Student: An arginine in the middle of a run of three stands out at this site on an archaeal peptidase A2 domain-containing protein.

The target is: MARIRLYNPCDHSKLLDMELLVDTGSTYTWVRREKLEMLGIKPVDRRRFRTIEGEVIEREIGEAIVEYLGKRAITIVVFAEKKDHEVLGLHALVDLGLEVDPVTKLLREAEAIPAL

The starting nanobody is: EVQLVESGGGVVQPGGSLRLSCAASGFTFRVWDMSWVRQAPGKGPEWVSSIAPFGGYTLYADSVKGRFTISRDNSKNTLYLQMNSLRPEDTALYYCARDDVHDIHRFGGGVYDHSSQGTLVTVSS

Folding the sequences together gives this model.
Amino acid sequence: MARIRLYNPCDHSKLLDMELLVDTGSTYTWVRREKLEMLGIKPVDRRRFRTIEGEVIEREIGEAIVEYLGKRAITIVVFAEKKDHEVLGLHALVDLGLEVDPVTKLLREAEAIPAL
Amino acid sequence: EVQLVESGGGVVQPGGSLRLSCAASGFTFRVWDMSWVRQAPGKGPEWVSSIAPFGGYTLYADSVKGRFTISRDNSKNTLYLQMNSLRPEDTALYYCARDDVHDIHRFGGGVYDHSSQGTLVTVSS
């Protein structure tokens, strides 16, 4: 779990502190629709996703600024429905310059751009 | 409605460089993962590189690491591939692709729902 701050990229006074499960197996960050709507974040597209079970689902996506430990990055957020899990995804971690320590399971600063 | 149009292919000597471009329209380019794929004569498609929507995360096939650089300009809806130190085995039809049904567990190994026609890159003496 990581404690993050999420911002509306068009109005940084609109923010929300939250905890998200860190999941490097998820490409994008998933946040409940109600939270994104409270922040005033608007969907900009719809995308299809394939779940682990093989089901194809369609969700709206938008843009948010994520902040952790003073680092900020713009990232894709998926408008999660009630049955979806909320997660902090791989693109957000990389955009923040972070990785998961395999021993502690805590976030840490990543070394320089991965070559391999 | 979704369109991807590539350019920049040609004939170049070994050790040379080329820059490929892929112009996108008909979708919100800046929020989609994009990939370059190549297909050498007589072979199946080979993934080359992928780039995240905001450009902060890139992946490369081992065969091109250190020589190729993927980039994007979201203000111009354009994807790029800078190819340096070209080798004869890089000869292929190169095309750009938009990732389809996103596999929640994988980036860069995807199924593509739209791709360009391809531009031929020939590396020969």

How do they meet?

Tutor: That arginine is R47. The nanobody's CDR1 and CDR3 loops lie along its strand, while CDR2 reaches the target's I74 to I76 and the helix bearing H91. Every structure and outcome here comes from computational prediction rather than measurement. Numbering runs sequentially along each chain. Each mutant builds on the best design so far, and its changes stay only if it improves on that design.

Student: What do F54I and Y57F in CDR2 do?

Tutor: Predicted binding is about the same. The smaller I54 still meets the target's I74, T75 and I76 but no longer reaches E63. F57 covers the target's L90, H91 and V94 as tyrosine does, suggesting those contacts need no hydroxyl.

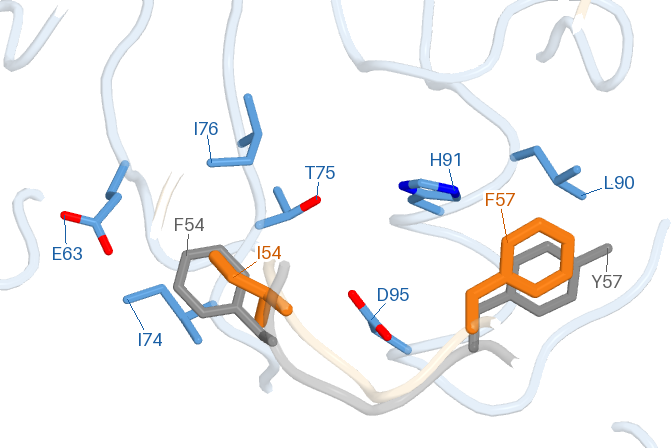
F54I and Y57F, with old side chains gray, new ones orange, and target residues including I74, I76 and H91 blue. Each close-up shows one of several predicted models, with close polar atoms joined by dashes; only those that persist from model to model count as bonds in the text.

Student: And V31F in CDR1 with H102L in CDR3?

Tutor: This mutant is expected to be a weaker binder. F31 has valine's target neighbours, V44, I61, E63 and I76, and L102 adds contact with the target's R47. However, the binder's T28 loses its hydrogen bond to the V44 backbone. The bulky ring may nudge CDR1, though either change could be responsible.

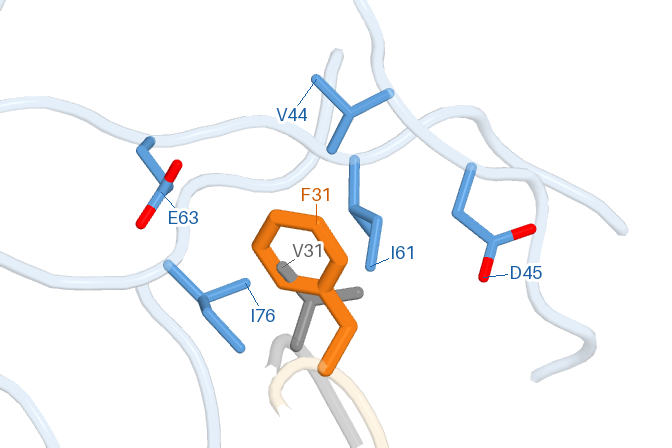
V31F among the target's V44, I61, E63 and I76.

Student: What about H102I and D113E, both in CDR3?

Tutor: They are expected to give a stronger binder, and both stay. I102 keeps the backbone hydrogen bonds to the target's R48 and R50 and rests against F49, exchanging Y28 for R47. Where D113 has no lasting contact, E113 forms a salt bridge with R48, plausibly through its longer reach, while the binder's D100 loses its own.

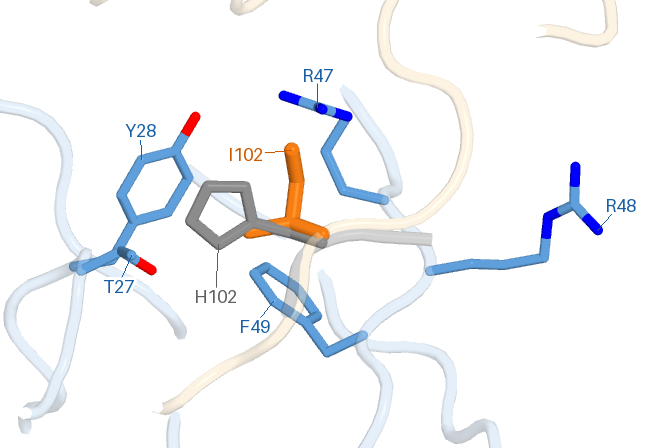
H102I beside the target's Y28, R47, R48 and F49.

Student: How do G56V in CDR2 and V101Q in CDR3 fare?

Tutor: Expected binding is essentially unchanged. V56 leans on the target's V94 and D95, which glycine only grazes. Q101 hydrogen-bonds to the target's R48 but gives up valine's contact with F49 and R50, so gains and losses may cancel.

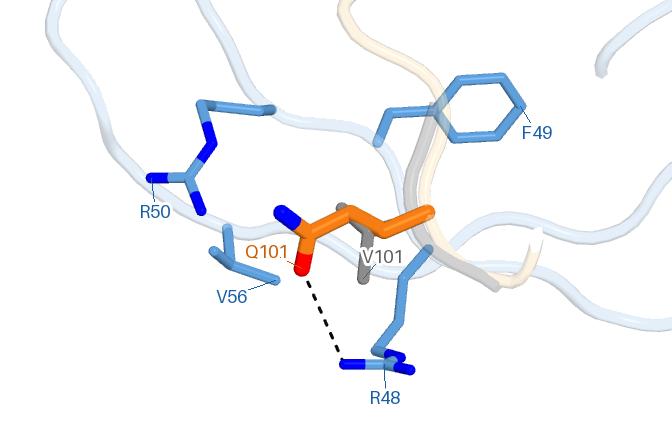
V101Q with the target's R48, F49, R50 and V56.

Student: What of D33N in CDR1 and H105I in CDR3?

Tutor: A weaker binder is expected. N33 preserves the hydrogen bond to the target's Y28 but removes a negative charge near R47. I105 still touches the target's I52, yet loses histidine's hydrogen bond to the G25 backbone. The binder's I104 also loses its backbone bond to the target's T27. Any of these could matter.

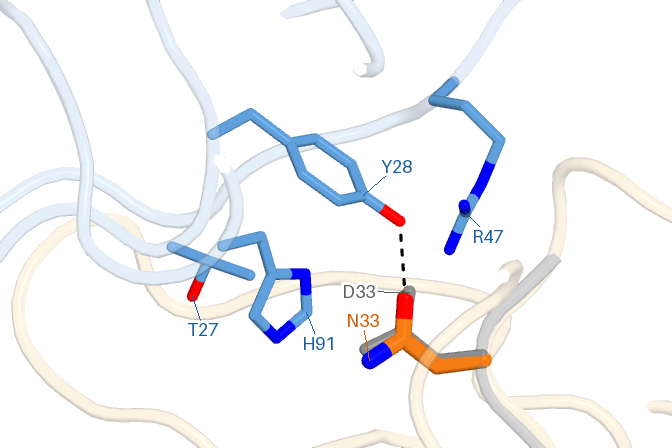
D33N near the target's Y28, R47 and H91.

Student: And L59K, just past CDR2, with I104Y in CDR3?

Tutor: The mutant is expected to bind about as well. Position 59 hardly engages the target either way. Y104 gains a hydrogen bond to the target's D23 and contact with G25, S26 and I52, but leaves W30 and F49 and drops the backbone bond to T27, apparently an even trade.

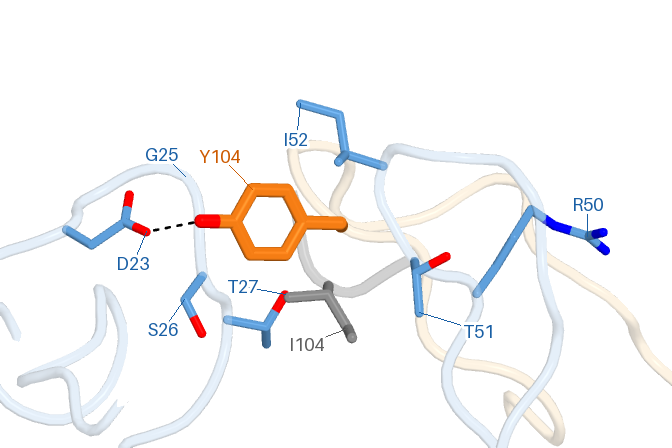
I104Y with the target's D23, G25, S26 and I52.

Student: What happens with V31N and D33E in CDR1?

Tutor: Predicted strength holds level. N31 gives up valine's hydrophobic contact with the target's V44 and I61 but hydrogen-bonds to E63, perhaps compensating. E33 retains both the negative charge and the hydrogen bond to the target's Y28.

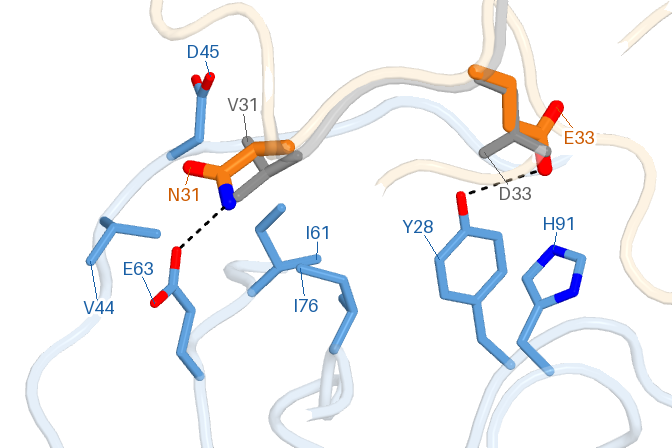
V31N and D33E with the target's Y28, V44, I61 and E63.

Student: How about W32L in CDR1 and F107K in CDR3?

Tutor: That is expected to be a weaker binder. Leucine still touches the target's R47 but lacks the ring nitrogen with which tryptophan can hydrogen-bond to D45. K107 loses phenylalanine's contact with the target's H91. This mutant cannot separate the two losses.

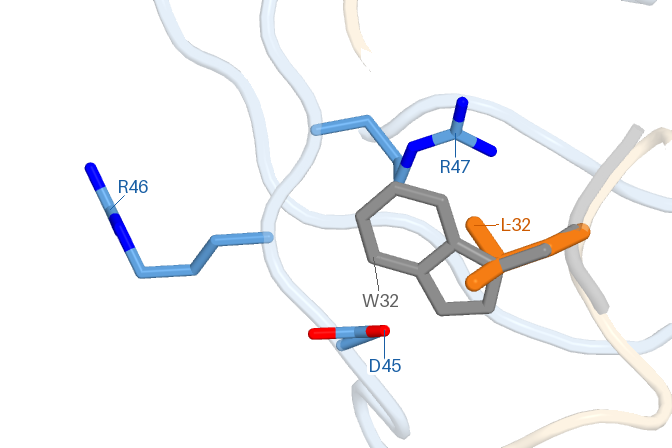
W32L beside the target's D45, R46 and R47.

Student: And A52S with F54I, both in CDR2?

Tutor: This is expected to be a stronger binder and becomes the best design so far. S52 touches the target's H91, as alanine does. I54 sits against the target's I74 and D95, where phenylalanine spans E63 and I74 to I76. The contacts do not explain the gain, and since F54I brings none alongside Y57F, it cannot simply take the credit.

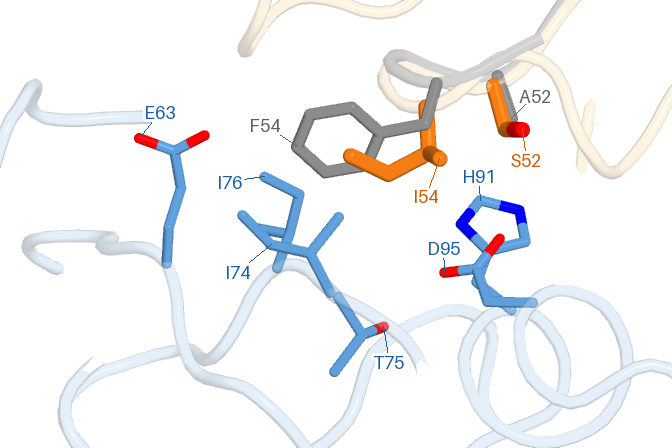
A52S and F54I with the target's I74, I76, H91 and D95.

Student: What do R30K in CDR1 and P53W in CDR2 do?

Tutor: They are expected to make a far weaker binder. Although still positive, K30 loses arginine's salt bridge to the target's E63. Proline nestles between the target's Y28 and I76, whereas tryptophan lies along I74 to I76. The whole nanobody shifts, and its V31 loses much of its contact, possibly because tryptophan needs more room.

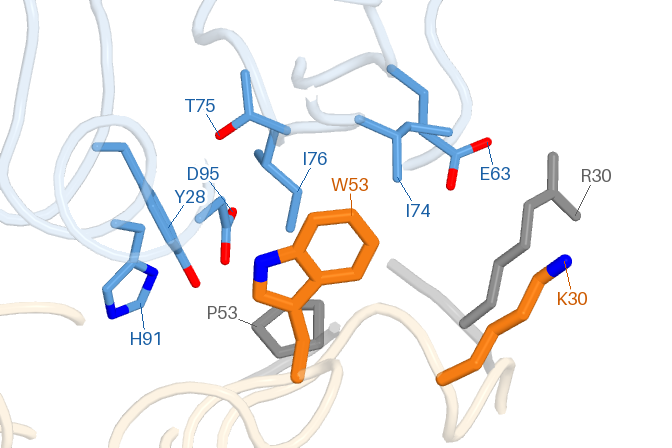
R30K and P53W with the target's Y28, E63, I74 and I76.

Student: What about H105Y and F107P in CDR3?

Tutor: A stronger binder is expected, so both carry forward. Y105 lies against the target's G25 and S26, replacing histidine's hydrogen bond to G25 and contact with I52. P107 gives up contact with the target's H91. Tyrosine may fit that target loop better, or proline may stiffen CDR3, but the contacts leave this open.

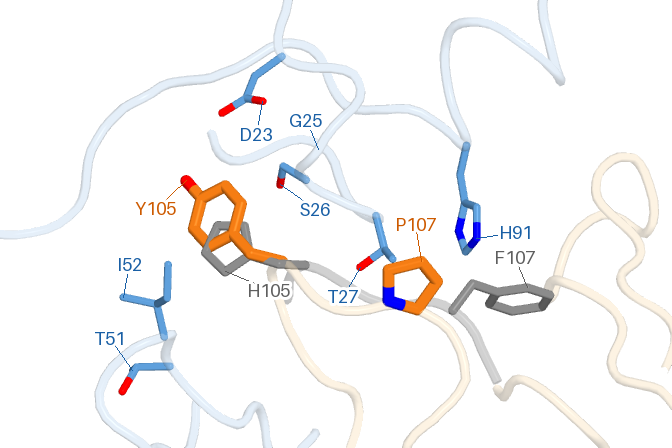
H105Y and F107P with the target's G25, S26, I52 and H91.

Student: And P53M with I54N in CDR2?

Tutor: This mutant is expected to be a much weaker binder. M53 keeps proline's target partners, Y28 and I76, while N54 hydrogen-bonds to the target's D95 but leaves I74. The binder's D33 also loses its salt bridge to the target's R47. Losing proline's rigidity or isoleucine's hydrophobic surface may unsettle the region.

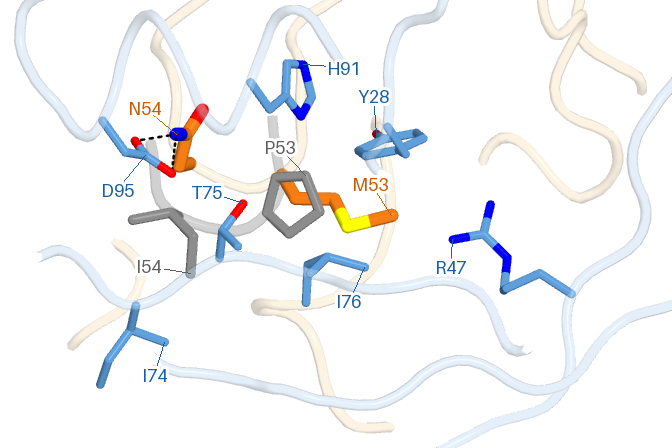
P53M and I54N with the target's Y28, I74, I76 and D95.

Student: How do D99N and E113I, at the ends of CDR3, fare?

Tutor: Modelled binding scarcely moves. N99 keeps the hydrogen bond to the target's R47, which uses the backbone. I113 cannot form a salt bridge with the target's R48, but the binder's D100 resumes that role, which may cover the loss.

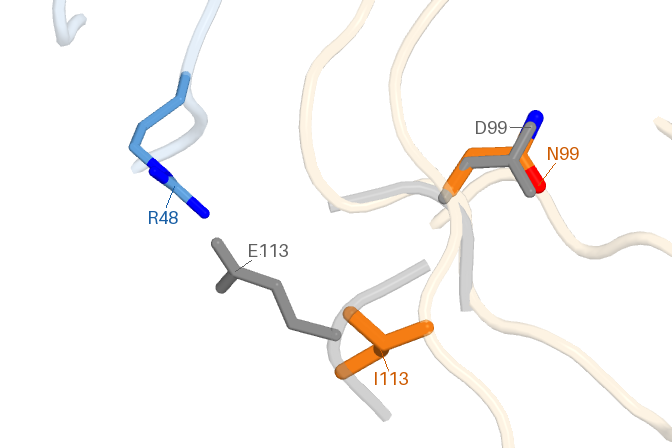
D99N and E113I with the target's R48.

Student: What of D33Q in CDR1 and V101Y in CDR3?

Tutor: A far weaker binder is expected. Q33 loses aspartate's hydrogen bond to the target's Y28 and its salt bridge to R47. Y101 keeps valine's neighbours and adds a hydrogen bond to the target's R50, but the binder's V31 and I104 lose backbone bonds to R47 and T27. Lost charge and added bulk are both plausible causes.

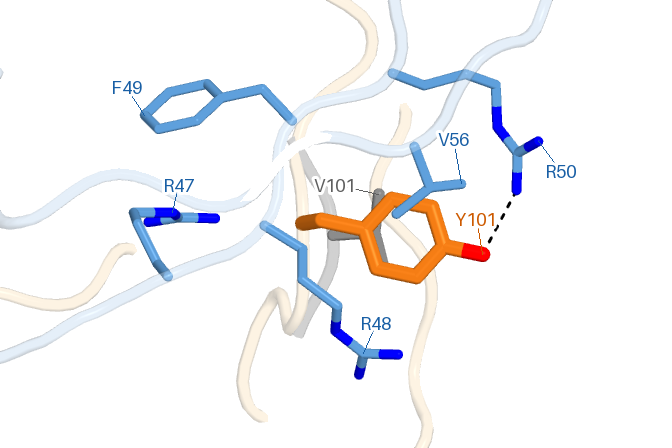
V101Y beside the target's R48, F49, R50 and V56.

Student: And R30I with V101W, in the same two loops?

Tutor: This is expected to be a far weaker binder. It cannot be placed reliably on the target, so its contacts are unknown. Isoleucine cannot replace arginine's salt bridge to the target's E63, and tryptophan may crowd valine's spot against the target's R48 to R50 and V56.

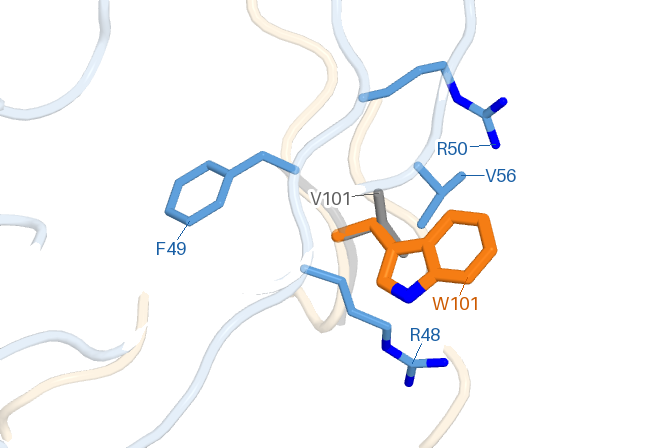
V101W with the target's R48, F49, R50 and V56.

Student: What happens with G56A and Y57R in CDR2?

Tutor: The result is expected to be a weaker binder. A56 meets the target's V94 and D95 more fully than glycine does. R57 keeps the target's L90 and V94 but loses H91, suggesting that a flexible, charged chain covers this helix less well than a ring.

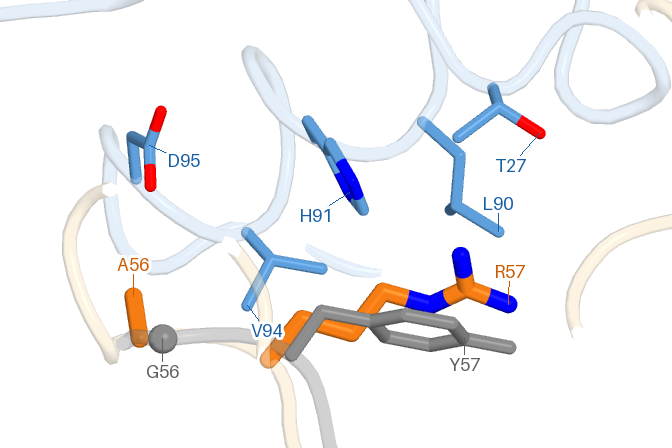
G56A and Y57R with the target's L90, H91, V94 and D95.

Student: And G56A with Y57K?

Tutor: That is expected to be a much weaker binder. A56 touches the target's V94, and K57 keeps H91 and V94 but loses L90. As both mutants share G56A, lysine appears to suit this surface even less than arginine.

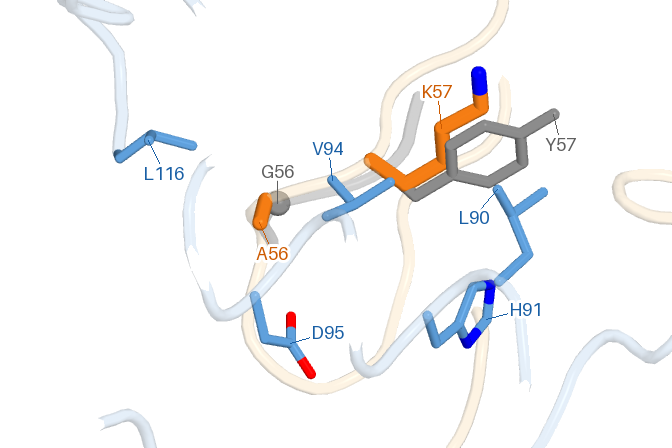
G56A and Y57K beside the target's L90, H91 and V94.

Student: How about I54V and Y57N in CDR2?

Tutor: They are expected to give a far weaker binder. The shorter V54 keeps the target's D95 but loses I74. N57 hydrogen-bonds to the target's H91 yet no longer reaches L90. Both remove hydrophobic contact, which the new bond apparently cannot repay.

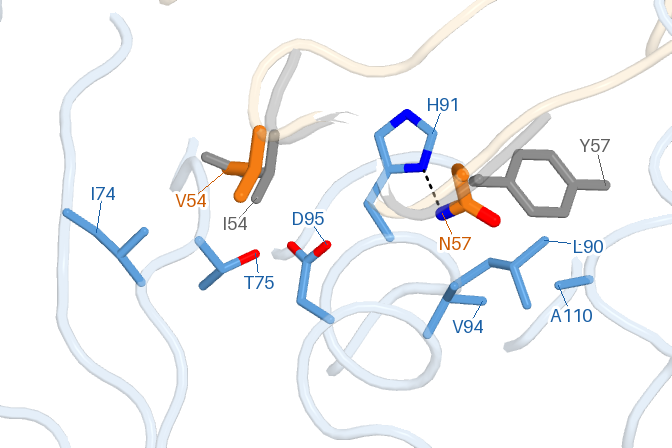
I54V and Y57N with the target's I74, L90, H91 and D95.

Student: Which design comes out best overall?

Tutor: The one carrying A52S, F54I, H102I, H105Y, F107P and D113E. It is expected to be a far stronger binder than the starting nanobody, and its interface is modelled with confidence.

Its sequence is: EVQLVESGGGVVQPGGSLRLSCAASGFTFRVWDMSWVRQAPGKGPEWVSSISPIGGYTLYADSVKGRFTISRDNSKNTLYLQMNSLRPEDTALYYCARDDVIDIYRPGGGVYEHSSQGTLVTVSS

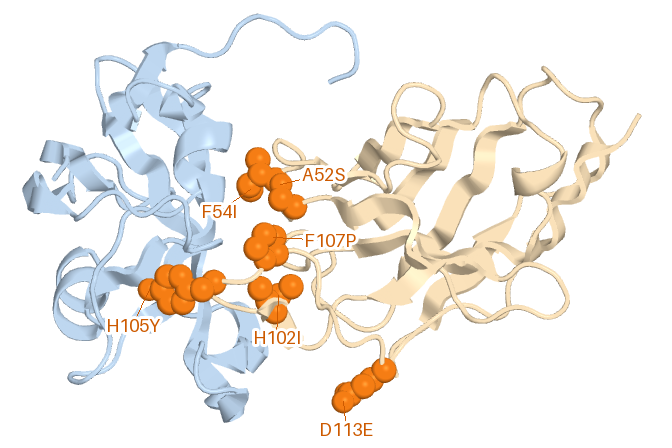
The final complex, with the target pale blue, the binder pale orange, and side chains that differ from the start as orange spheres.

Student: So what does this target want from a binder?

Tutor: The predictions favor complementary charges: binder R30 opposite the target's E63, an acid at 33 near Y28 and R47, and an acid at 113 or 100 for R48. They favor a CDR3 whose backbone pairs with the target's T27, R48 and R50, with the binder's hydrophobic V101, I102 and I104 around the target's F49, followed by Y105 and P107 together. Elsewhere on the binder, they favor a compact residue at 31, W32 for the target's D45, serine, proline and isoleucine at 52 to 54, and an aromatic ring at 57 against the target's helix.

They disfavor charged or small polar residues at 57, neutral amides at 33, replacing R30 or P53, and large rings at 31 or 101. Because the changes come in pairs, these preferences for single positions remain inferences.